Target, a NUDIX hydrolase from Nonomuraea: MSTPEPFRPHVGVHLILIEAGRVLLLLRANTGFADGSWSVPGGCLDASETLPEGAAREAREELGIVIDPADLTFAGLCHHADPDGQARIGVFFAATRWVGEPVNAEPAKCDKIDWFALDDLPDDVVTYIRTGIDAYQHDQAFSLDGWQAQHIA

Starting binder, a 68-residue minibinder: SVNRAQNQAMLELLQAYLDRGGELMPLDELIELAKEIGAKRGVELTEERAREVAQLFRNIIEHIEAHQ

Structure prediction before any mutation:
Amino acid sequence: MSTPEPFRPHVGVHLILIEAGRVLLLLRANTGFADGSWSVPGGCLDASETLPEGAAREAREELGIVIDPADLTFAGLCHHADPDGQARIGVFFAATRWVGEPVNAEPAKCDKIDWFALDDLPDDVVTYIRTGIDAYQHDQAFSLDGWQAQHIA
Amino acid sequence: SVNRAQNQAMLELLQAYLDRGGELMPLDELIELAKEIGAKRGVELTEERAREVAQLFRNIIEHIEAHQ
């Protein structure tokens, strides 16, 4: 009997950038998913990079800032089902220091960026992103999102 | 904020799991890896804390693998 096939989830990296009690959000556009909702900077982990390296790369690509991977703090892991039913692991990092001022560096996929107080996030945040920020605020290393939809039948 | 040593070990255990192609090590091996991670990064992980981190990590991965 062969061993079970290895589990190979899609891995995303996400950045909770904090300045003066505010978190940086970006408004999704033309991505094909949750467009018109607020998210955090982030994206898929590339081959041949570590989790902190991927998070730092996304910060540069999406915001034009440089974050030393050593300045990223693990903020939790969210296991979530996206709207297409695909399971993903979202790895969240927090950072309070970087070089440069954030700008909207990918305007084709982002309408704007803005800072929101952590206790006053907009109503329309992507659900697993809100779950990840909430977990970070409550020191929860693990969270789930979207699995109720998988149980509909 | 959570214990920095605990968070760093959790992150690096996850990184190791991904680097191994999604192969979850036995608990005893996770404990030893957590201790190695702590030592390399100058963080304090006693035997008891390394076991706690390894058990938490294992439980998380087993849950993830069960809910694909």
């Amino acid at each position: 009997m062969s061993t079970p096939e290895p589990f190979r989830p899609h891995v995303g990296v996400h950045l909770i950038l904090i300045e003066a009690g505010r978190v940086l959000l970006l408004l999704r556009a033309n991505t094909g998913f949750a467009d018109g909702s607020w998210s955090v900077p982030g994206g898929c982990l590339d081959a041949s990079e570590t989790l902190p390296e991927g998070a730092a790369r996304e910060a540069r690509e999406e915001l034009g800032i440089v974050i030393d991977p050593a300045d990223l703090t693990f903020a939790g892991l969210c296991h979530h089902a996206d709207p297409d039913g695909q399971a993903r692991i979202g790895v969240f990092f927090a950072a309070t220091r970087w070089v440069g001022e954030p700008v909207n560096a990918e305007p084709a996929k982002c309408d704007k960026i803005d800072w929101f107080a952590l206790d006053d996030l907009p109503d329309d945040v992507v659900t697993y992103i809100r779950t990840g920020i909430d977990a970070y605020q409550h020191d929860q290393a693990f969270s789930l999102d979207g699995w109720q939809a998988q149980h509909i039948a | 904020s959570v214990n920095r040593a605990q968070n760093q070990a959790m992150l690096e255990l996850l990184q190791a799991y991904l680097d191994r192609g999604g192969e979850l090590m036995p608990l005893d091996e996770l404990i030893e890896l957590a201790k190695e991670i702590g030592a390399k990064r100058g963080v304090e992980l006693t035997e008891e804390r390394a076991r706690e981190v390894a058990q938490l990590f294992r439980n998380i991965i087993e849950h993830i693998e069960a809910h694909q």

The site was largely hydrophobic. It took in the target's helical L51 and P52, strand residues including V11, F74, L77, H79, I89, V91, F93, F142 and L144, and loop residues including F7, T50, D139 and A141. The binder lay against it with helices 1 and 3. Every structure and binding effect described here was predicted by computation, not measured. A script chose the changes, and each mutant was made from and compared with the working design, the best up to that point.

## Mutant 1: L11I/E65R

In helix 1, the binder's L11 rested against target L51, F74 and F93, while E65 in helix 3 lay against target F7. Computed binding fell sharply, and the mutant could not be placed reliably on the target. Isoleucine branches nearer the backbone than leucine and may have fitted poorly, but the charge reversal at 65 could equally have been responsible.

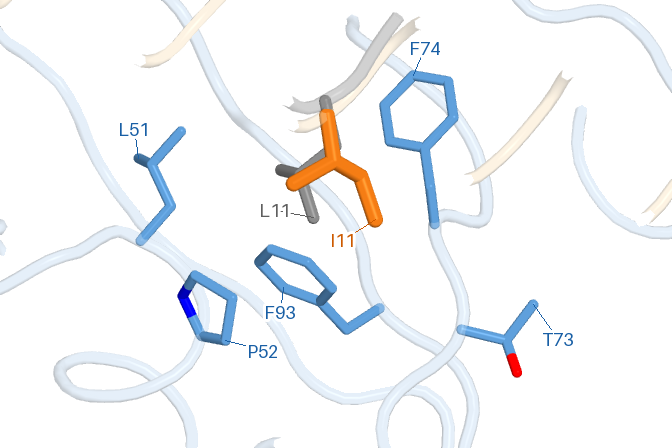
L11I near target L51, F74 and F93, with the old side chain in gray, the new one in orange and target residues in blue. The close-ups each come from a single predicted structure, whose polar contacts are dashed; the text goes by what most predictions agree on, which may be fewer bonds.

## Mutant 2: Q15A/H67Y

The binder's Q15, in helix 1, touched target T50 and L51 and hydrogen-bonded to the L51 backbone. Its loop residue H67 only grazed target H79 and W147. The mutant was far inferior by the score, with no dependable binding mode. Alanine cannot make a side-chain hydrogen bond, a plausible cause, although the bulkier tyrosine was not tested separately.

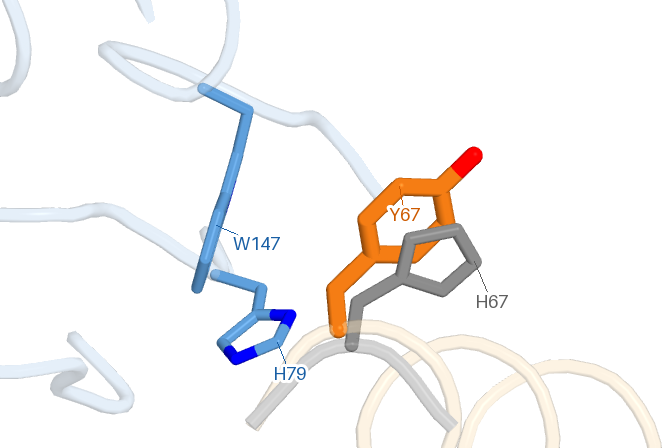
H67Y, laid onto the earlier design's pose, beside target H79 and W147.

## Mutant 3: L11H/E65R

Histidine replaced the binder leucine that met target L51, F74 and F93, and arginine again replaced the glutamate beside target F7. The modelled interaction became much weaker, and its geometry was uncertain. A polar ring would be expected to suit that oily patch poorly. Since mutants 1 and 3 shared E65R, however, neither isolated position 11.

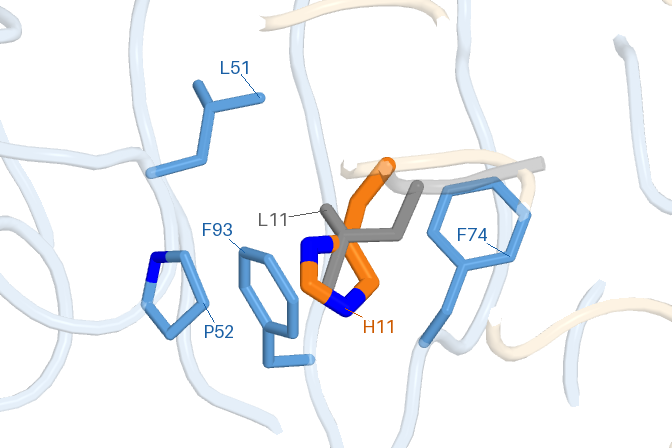
L11H among target L51, P52, F74 and F93.

## Mutant 4: L18Q/I64L

The binder's L18, in helix 1, contacted target V11 and L51, and I64, in helix 3, sat among target F7, H79, I89 and F142. Computed binding dropped steeply, leaving no trustworthy arrangement of the two chains. Glutamine brought an amide to a nonpolar contact and leucine reshaped another, so both helices may have lost some of their fit.

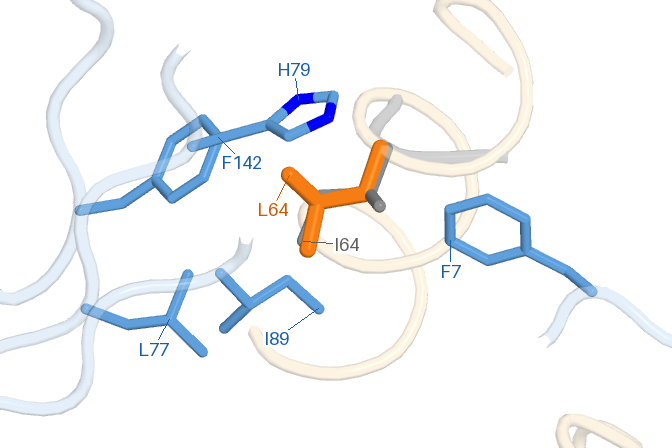
I64L, laid onto the earlier design's pose, with target F7, H79, I89 and F142.

## Mutant 5: N7K/L18H

Both changes fell in the binder's helix 1, where N7 leaned on target F74 and L18 on target V11 and L51. By the score this mutant was greatly inferior, and its position on the target was unresolved. As in mutant 4, a polar group at 18 may have been costly against aliphatic partners. The lysine's share was unknown.

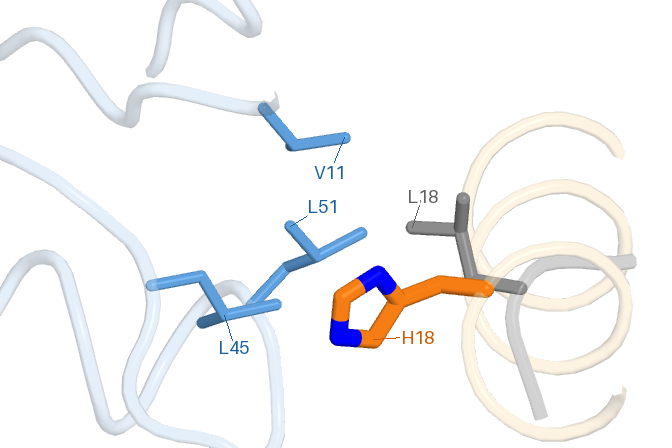
L18H near target V11, L45 and L51.

## Mutant 6: R4Q/M10W

In helix 1, the binder's R4 brushed target T73, and M10 lay against target F74. The modelled interaction got weaker. Q4 had no lasting contact, while W10 kept F74 and also reached target A141, so a wider contact did not ensure a better design. The rigid indole may have fitted less comfortably than flexible methionine, or the lost positive charge may have mattered.

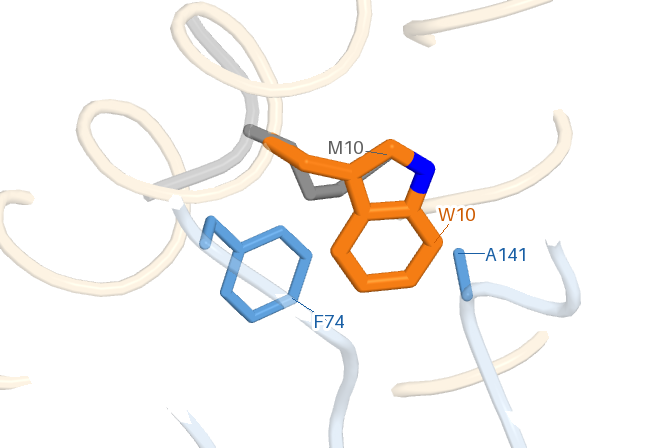
M10W beside target F74 and A141.

## Mutant 7: L11I/L18V

The binder's L11 and L18 both touched target L51, with L11 also meeting target F74 and F93, and L18 target V11. Computed binding went down by a large margin, and no reliable complex emerged. Both replacements were hydrophobic, which suggested that shape mattered too. Side chains branched at the beta carbon reach differently from leucine and are less favorable in a helix.

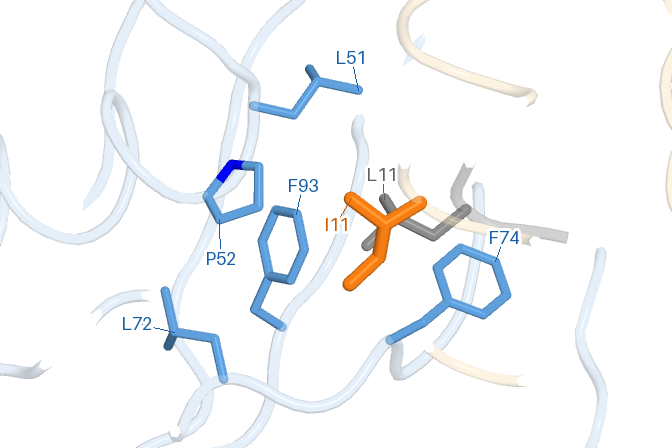
L11I with target L51, P52, F74 and F93.

## Mutant 8: N3R/N7R

Near the start of helix 1, the binder's N3 had no regular partner, and N7 touched target F74. Computed binding went up, and this mutant became the working design. Both arginines formed salt bridges with target D139. One helical turn apart, their long, positive side chains could reach the same carboxylate, which probably added an electrostatic anchor beside the hydrophobic patch. Their separate contributions were not established.

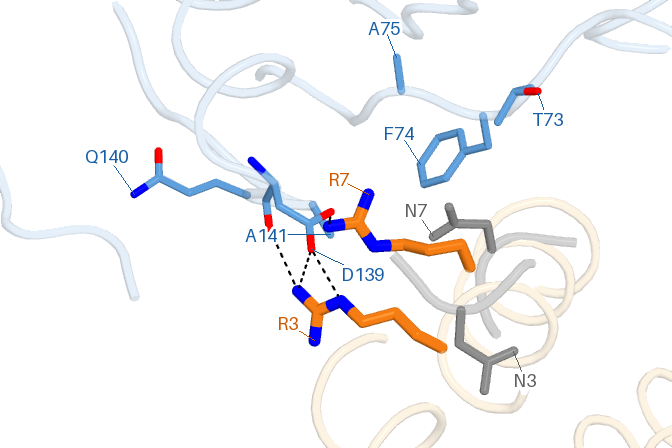
N3R and N7R near target F74, D139 and A141.

## Mutant 9: Q15A/I60Q

These changes removed the binder glutamine that hydrogen-bonded to the target's L51 backbone and the helix 3 isoleucine that rested on target F142. Relative to the new working design, the modelled interaction was much weaker, with no settled placement. Losing the hydrogen bond, setting an amide against an aromatic ring, or both could account for this.

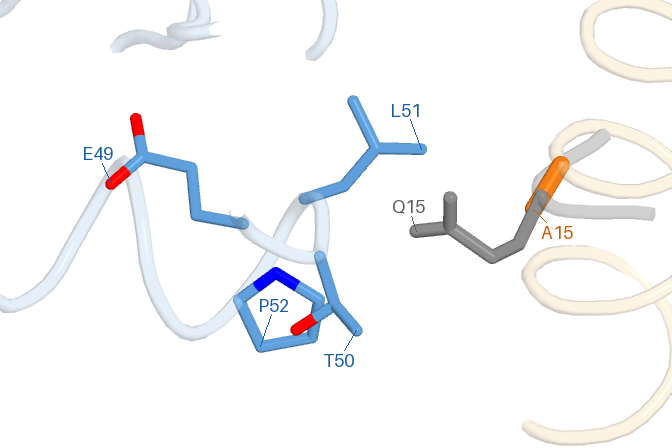
Q15A beside target E49, T50, L51 and P52.

## Mutant 10: R3E/R7K

The binder's R3 and R7 had each paired with target D139. The score was essentially unchanged, and the working design stayed. E3 made no persistent contact, but K7 preserved a salt bridge to D139. A positive charge at 7 thus seemed sufficient, with R3 dispensable. The tolerance of lysine here also pointed to L18H as the likelier problem in mutant 5.

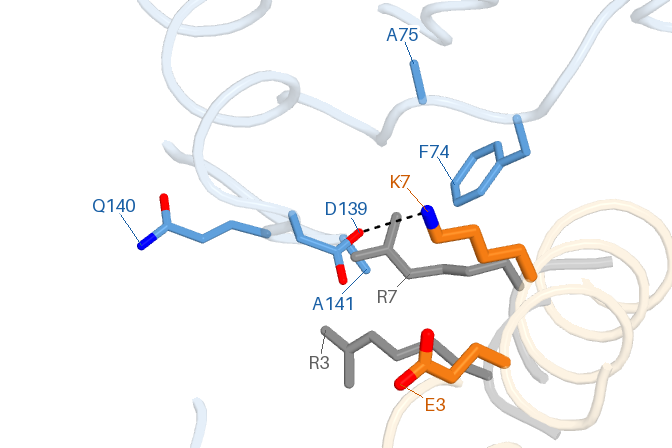
R3E and R7K near target F74, D139 and A141.

## Mutant 11: Q15N/L18F

The binder's Q15 had touched target T50 and bonded to the L51 backbone, and L18 had met target V11 and L51. The mutant proved far inferior by the score and could not be docked with confidence. Asparagine retains the amide but is one carbon shorter, perhaps too short for the bond, while phenylalanine may have crowded the space that leucine filled.

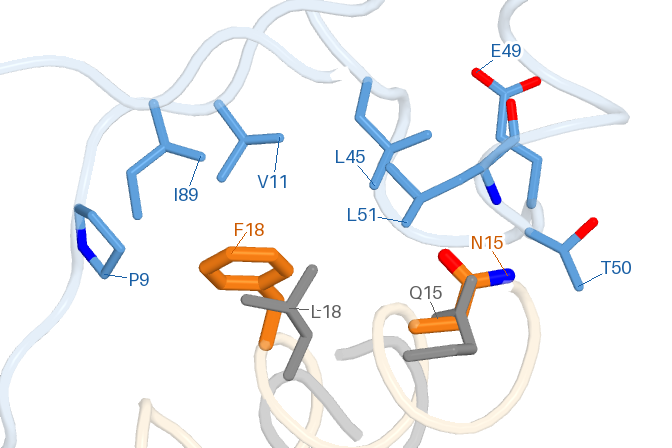
Q15N and L18F near target V11, L45, T50 and L51.

## Mutant 12: R7L/Q15Y

The binder's R7 had formed a salt bridge with target D139, and Q15 a hydrogen bond with the target's L51 backbone. A large fall in computed binding followed, and the binding mode became uncertain. Leucine cannot pair with a carboxylate, and tyrosine holds its polar group much farther out than glutamine, so both polar anchors were probably lost.

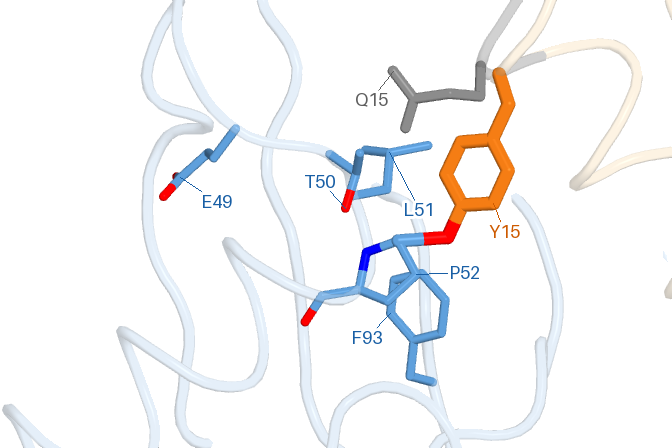
Q15Y near target T50, L51, P52 and F93.

## Mutant 13: Y17E/I60V

The binder's Y17, in helix 1, lay against target F7, and I60 against target F142. Computed binding held about level, and the changes were not kept. E17 and V60 retained those partners, while binder L14, L18 and I61 gained contact with target F7. This rearrangement may have offset the missing aromatic ring, and valine apparently offered enough nonpolar surface for F142.

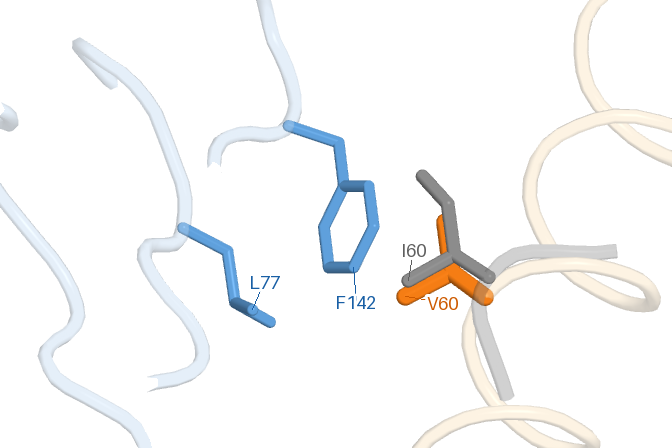
I60V beside target L77 and F142.

## Mutant 14: Q15M/I64L

The binder's Q15 had met target T50 and L51, and I64 had touched target F7, H79 and I89. The modelled interaction weakened greatly, and no convincing pose was found. Methionine is about as long as glutamine but lacks its amide, hinting that filling the space was not enough. The accompanying I64L left that inference open.

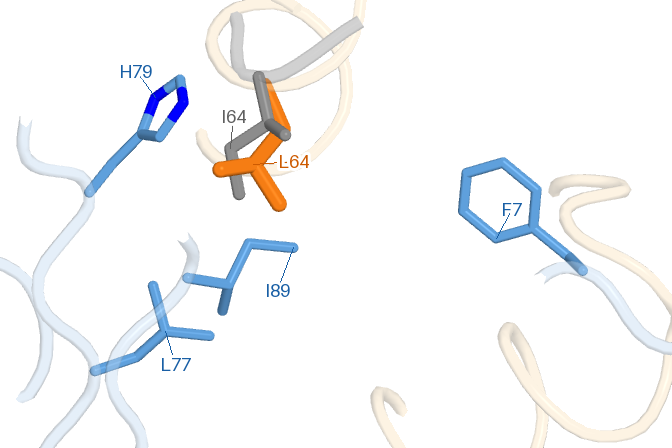
I64L among target F7, L77, H79 and I89.

## Mutant 15: I60V/Q68E

The binder's I60 had rested on target F142, and its terminal Q68 on target F7. The mutant was neither clearly superior nor inferior by the score, so the working design stood. V60 again held F142, while E68 only skimmed target F7, P9, H79 and A87. A small hydrophobic residue seemed adequate at 60, and the terminal contact probably contributed little.

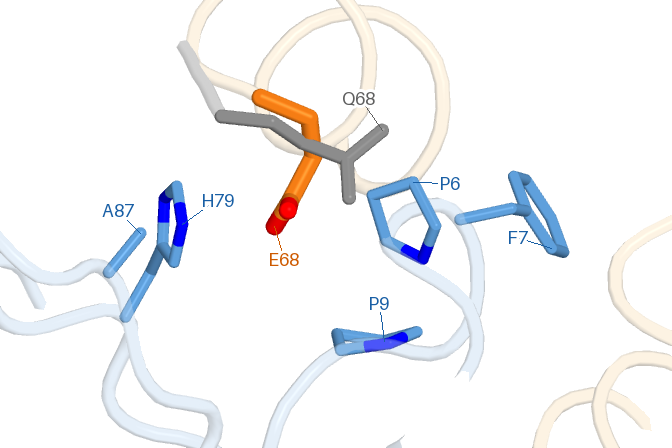
Q68E near target F7, P9, H79 and A87.

## Mutant 16: L14W/Q15L

In helix 1, the binder's L14 contacted target L51 and L77, next to Q15 and its bond to the L51 backbone. Computed binding declined drastically, and the complex had no well-defined geometry. Tryptophan may have been too large for this central position, and leucine at 15 could not supply the hydrogen bond.

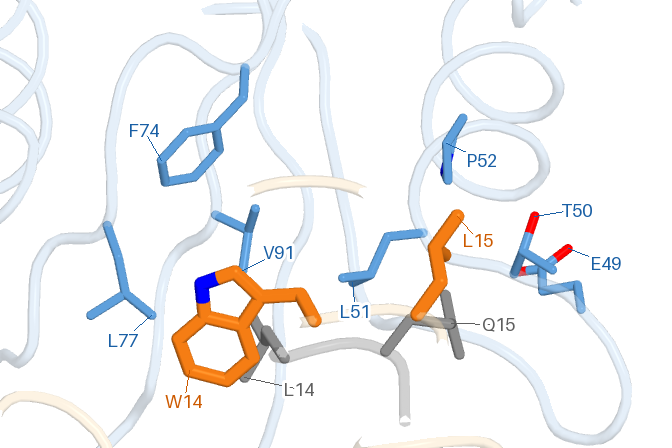
L14W and Q15L near target T50, L51, F74, L77 and V91.

## Mutant 17: R7M/L14Q

The binder's R7 had paired with target D139, and L14 had nestled against target L51 and L77. The result was far inferior by the score, without a credible placement. Methionine removed the charge, while glutamine put a polar group among nonpolar neighbors. Since the starting design had docked with an uncharged residue at 7, L14Q seemed the likelier cause of the lost pose.

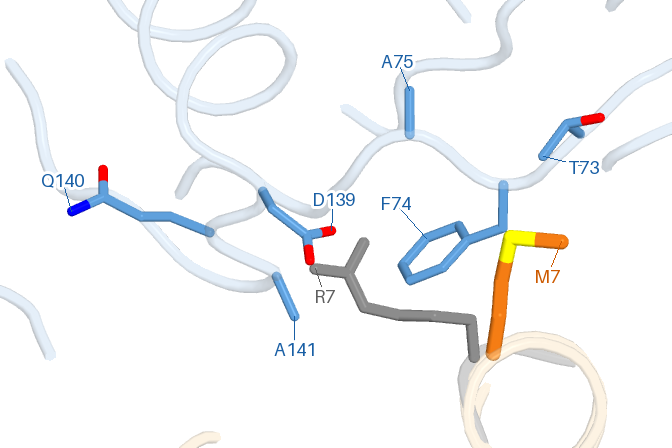
R7M, laid onto the earlier design's pose, near target F74, D139 and A141.

## Mutant 18: L13M/H63F

The binder's L13, in helix 1, had no consistent target contact, whereas H63, in helix 3, lay against target F142 and L144. The modelled interaction got stronger, and this mutant became the working design. F63 kept both partners, and M13 remained out of steady contact. Elsewhere, binder M10 gained target A141, and binder L14 lost target L77. A nonpolar ring probably matched F142 and L144 better than histidine had, though an indirect effect of L13M could not be excluded.

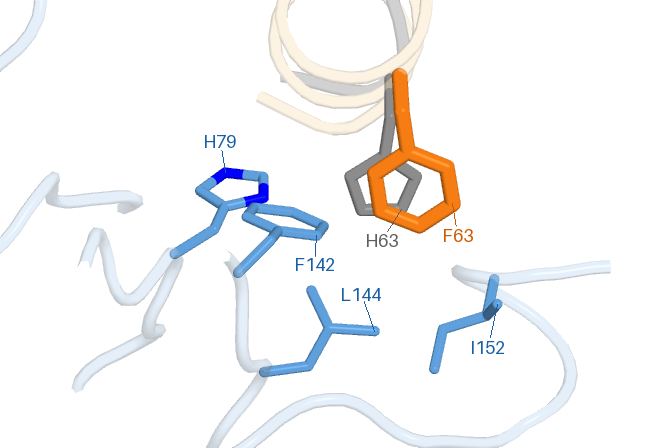
H63F beside target H79, F142 and L144.

## Mutant 19: G21F/I64L

The binder's loop residue G21 lightly touched target P6 and F7, and I64 sat among target F7, H79, I89 and F142. Computed binding went down, and the working design was retained. F21 only grazed P6, while L64 kept all of isoleucine's partners, so the contacts did not readily explain the decline. The loop may have needed glycine's flexibility, or leucine may have fitted less snugly. Here, at least, I64L was compatible with a defined pose.

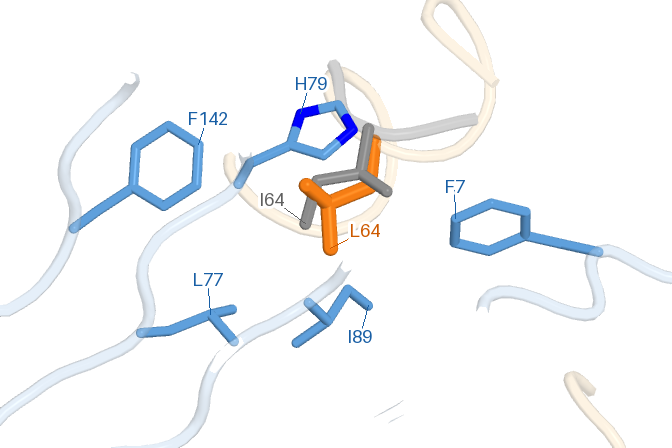
I64L with target F7, H79, I89 and F142.

## The final design

The best design overall was mutant 18, which carried N3R/N7R/L13M/H63F. It was far superior to the starting design by the score, and its interface was predicted with confidence. In that model, binder R7 formed its salt bridge with target D139, hydrogen-bonded to the D139 backbone and lay against target F74 and A141. The backbone of binder H67 also made a hydrogen bond to target H79.

Final binder: SVRRAQRQAMLEMLQAYLDRGGELMPLDELIELAKEIGAKRGVELTEERAREVAQLFRNIIEFIEAHQ

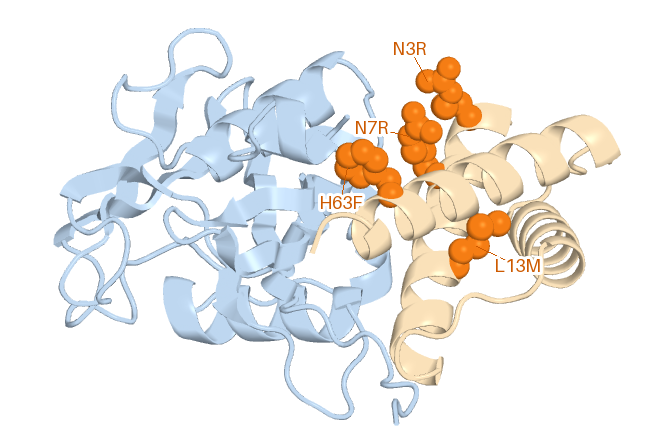
The final complex, with the target in pale blue, the binder in pale orange and the side chains that differ from the start as orange spheres.

## What the predictions favored

On helix 1, the predictions favored binder leucines at 11, 14 and 18, covering the surface formed by target L51, V11, F74, V91 and F93. Two polar anchors accompanied them: glutamine at binder 15 for the target's L51 backbone, and arginine or lysine at binder 7 for target D139. Methionine at binder 10 covered target F74 and A141.

On helix 3, they favored phenylalanine at binder 63 against target F142 and L144, isoleucine or valine at 60 against F142, and isoleucine at 64 among target F7, H79, I89 and F142. Binder positions 3, 17 and 68 appeared more forgiving, each accepting glutamate in a mutant with little net change.

The changes to avoid were polar, bulky or beta-branched replacements for the three leucines, and any of the tested substitutes for Q15, since all came with large losses in computed binding. E65R, I60Q, I64L, R7L and R7M likewise appeared only in inferior mutants, as did added bulk at binder 10, 21 and 67. Because every mutant carried two changes, these preferences were inferred from combinations and were best supported where a pattern recurred, as at binder 15 and 18.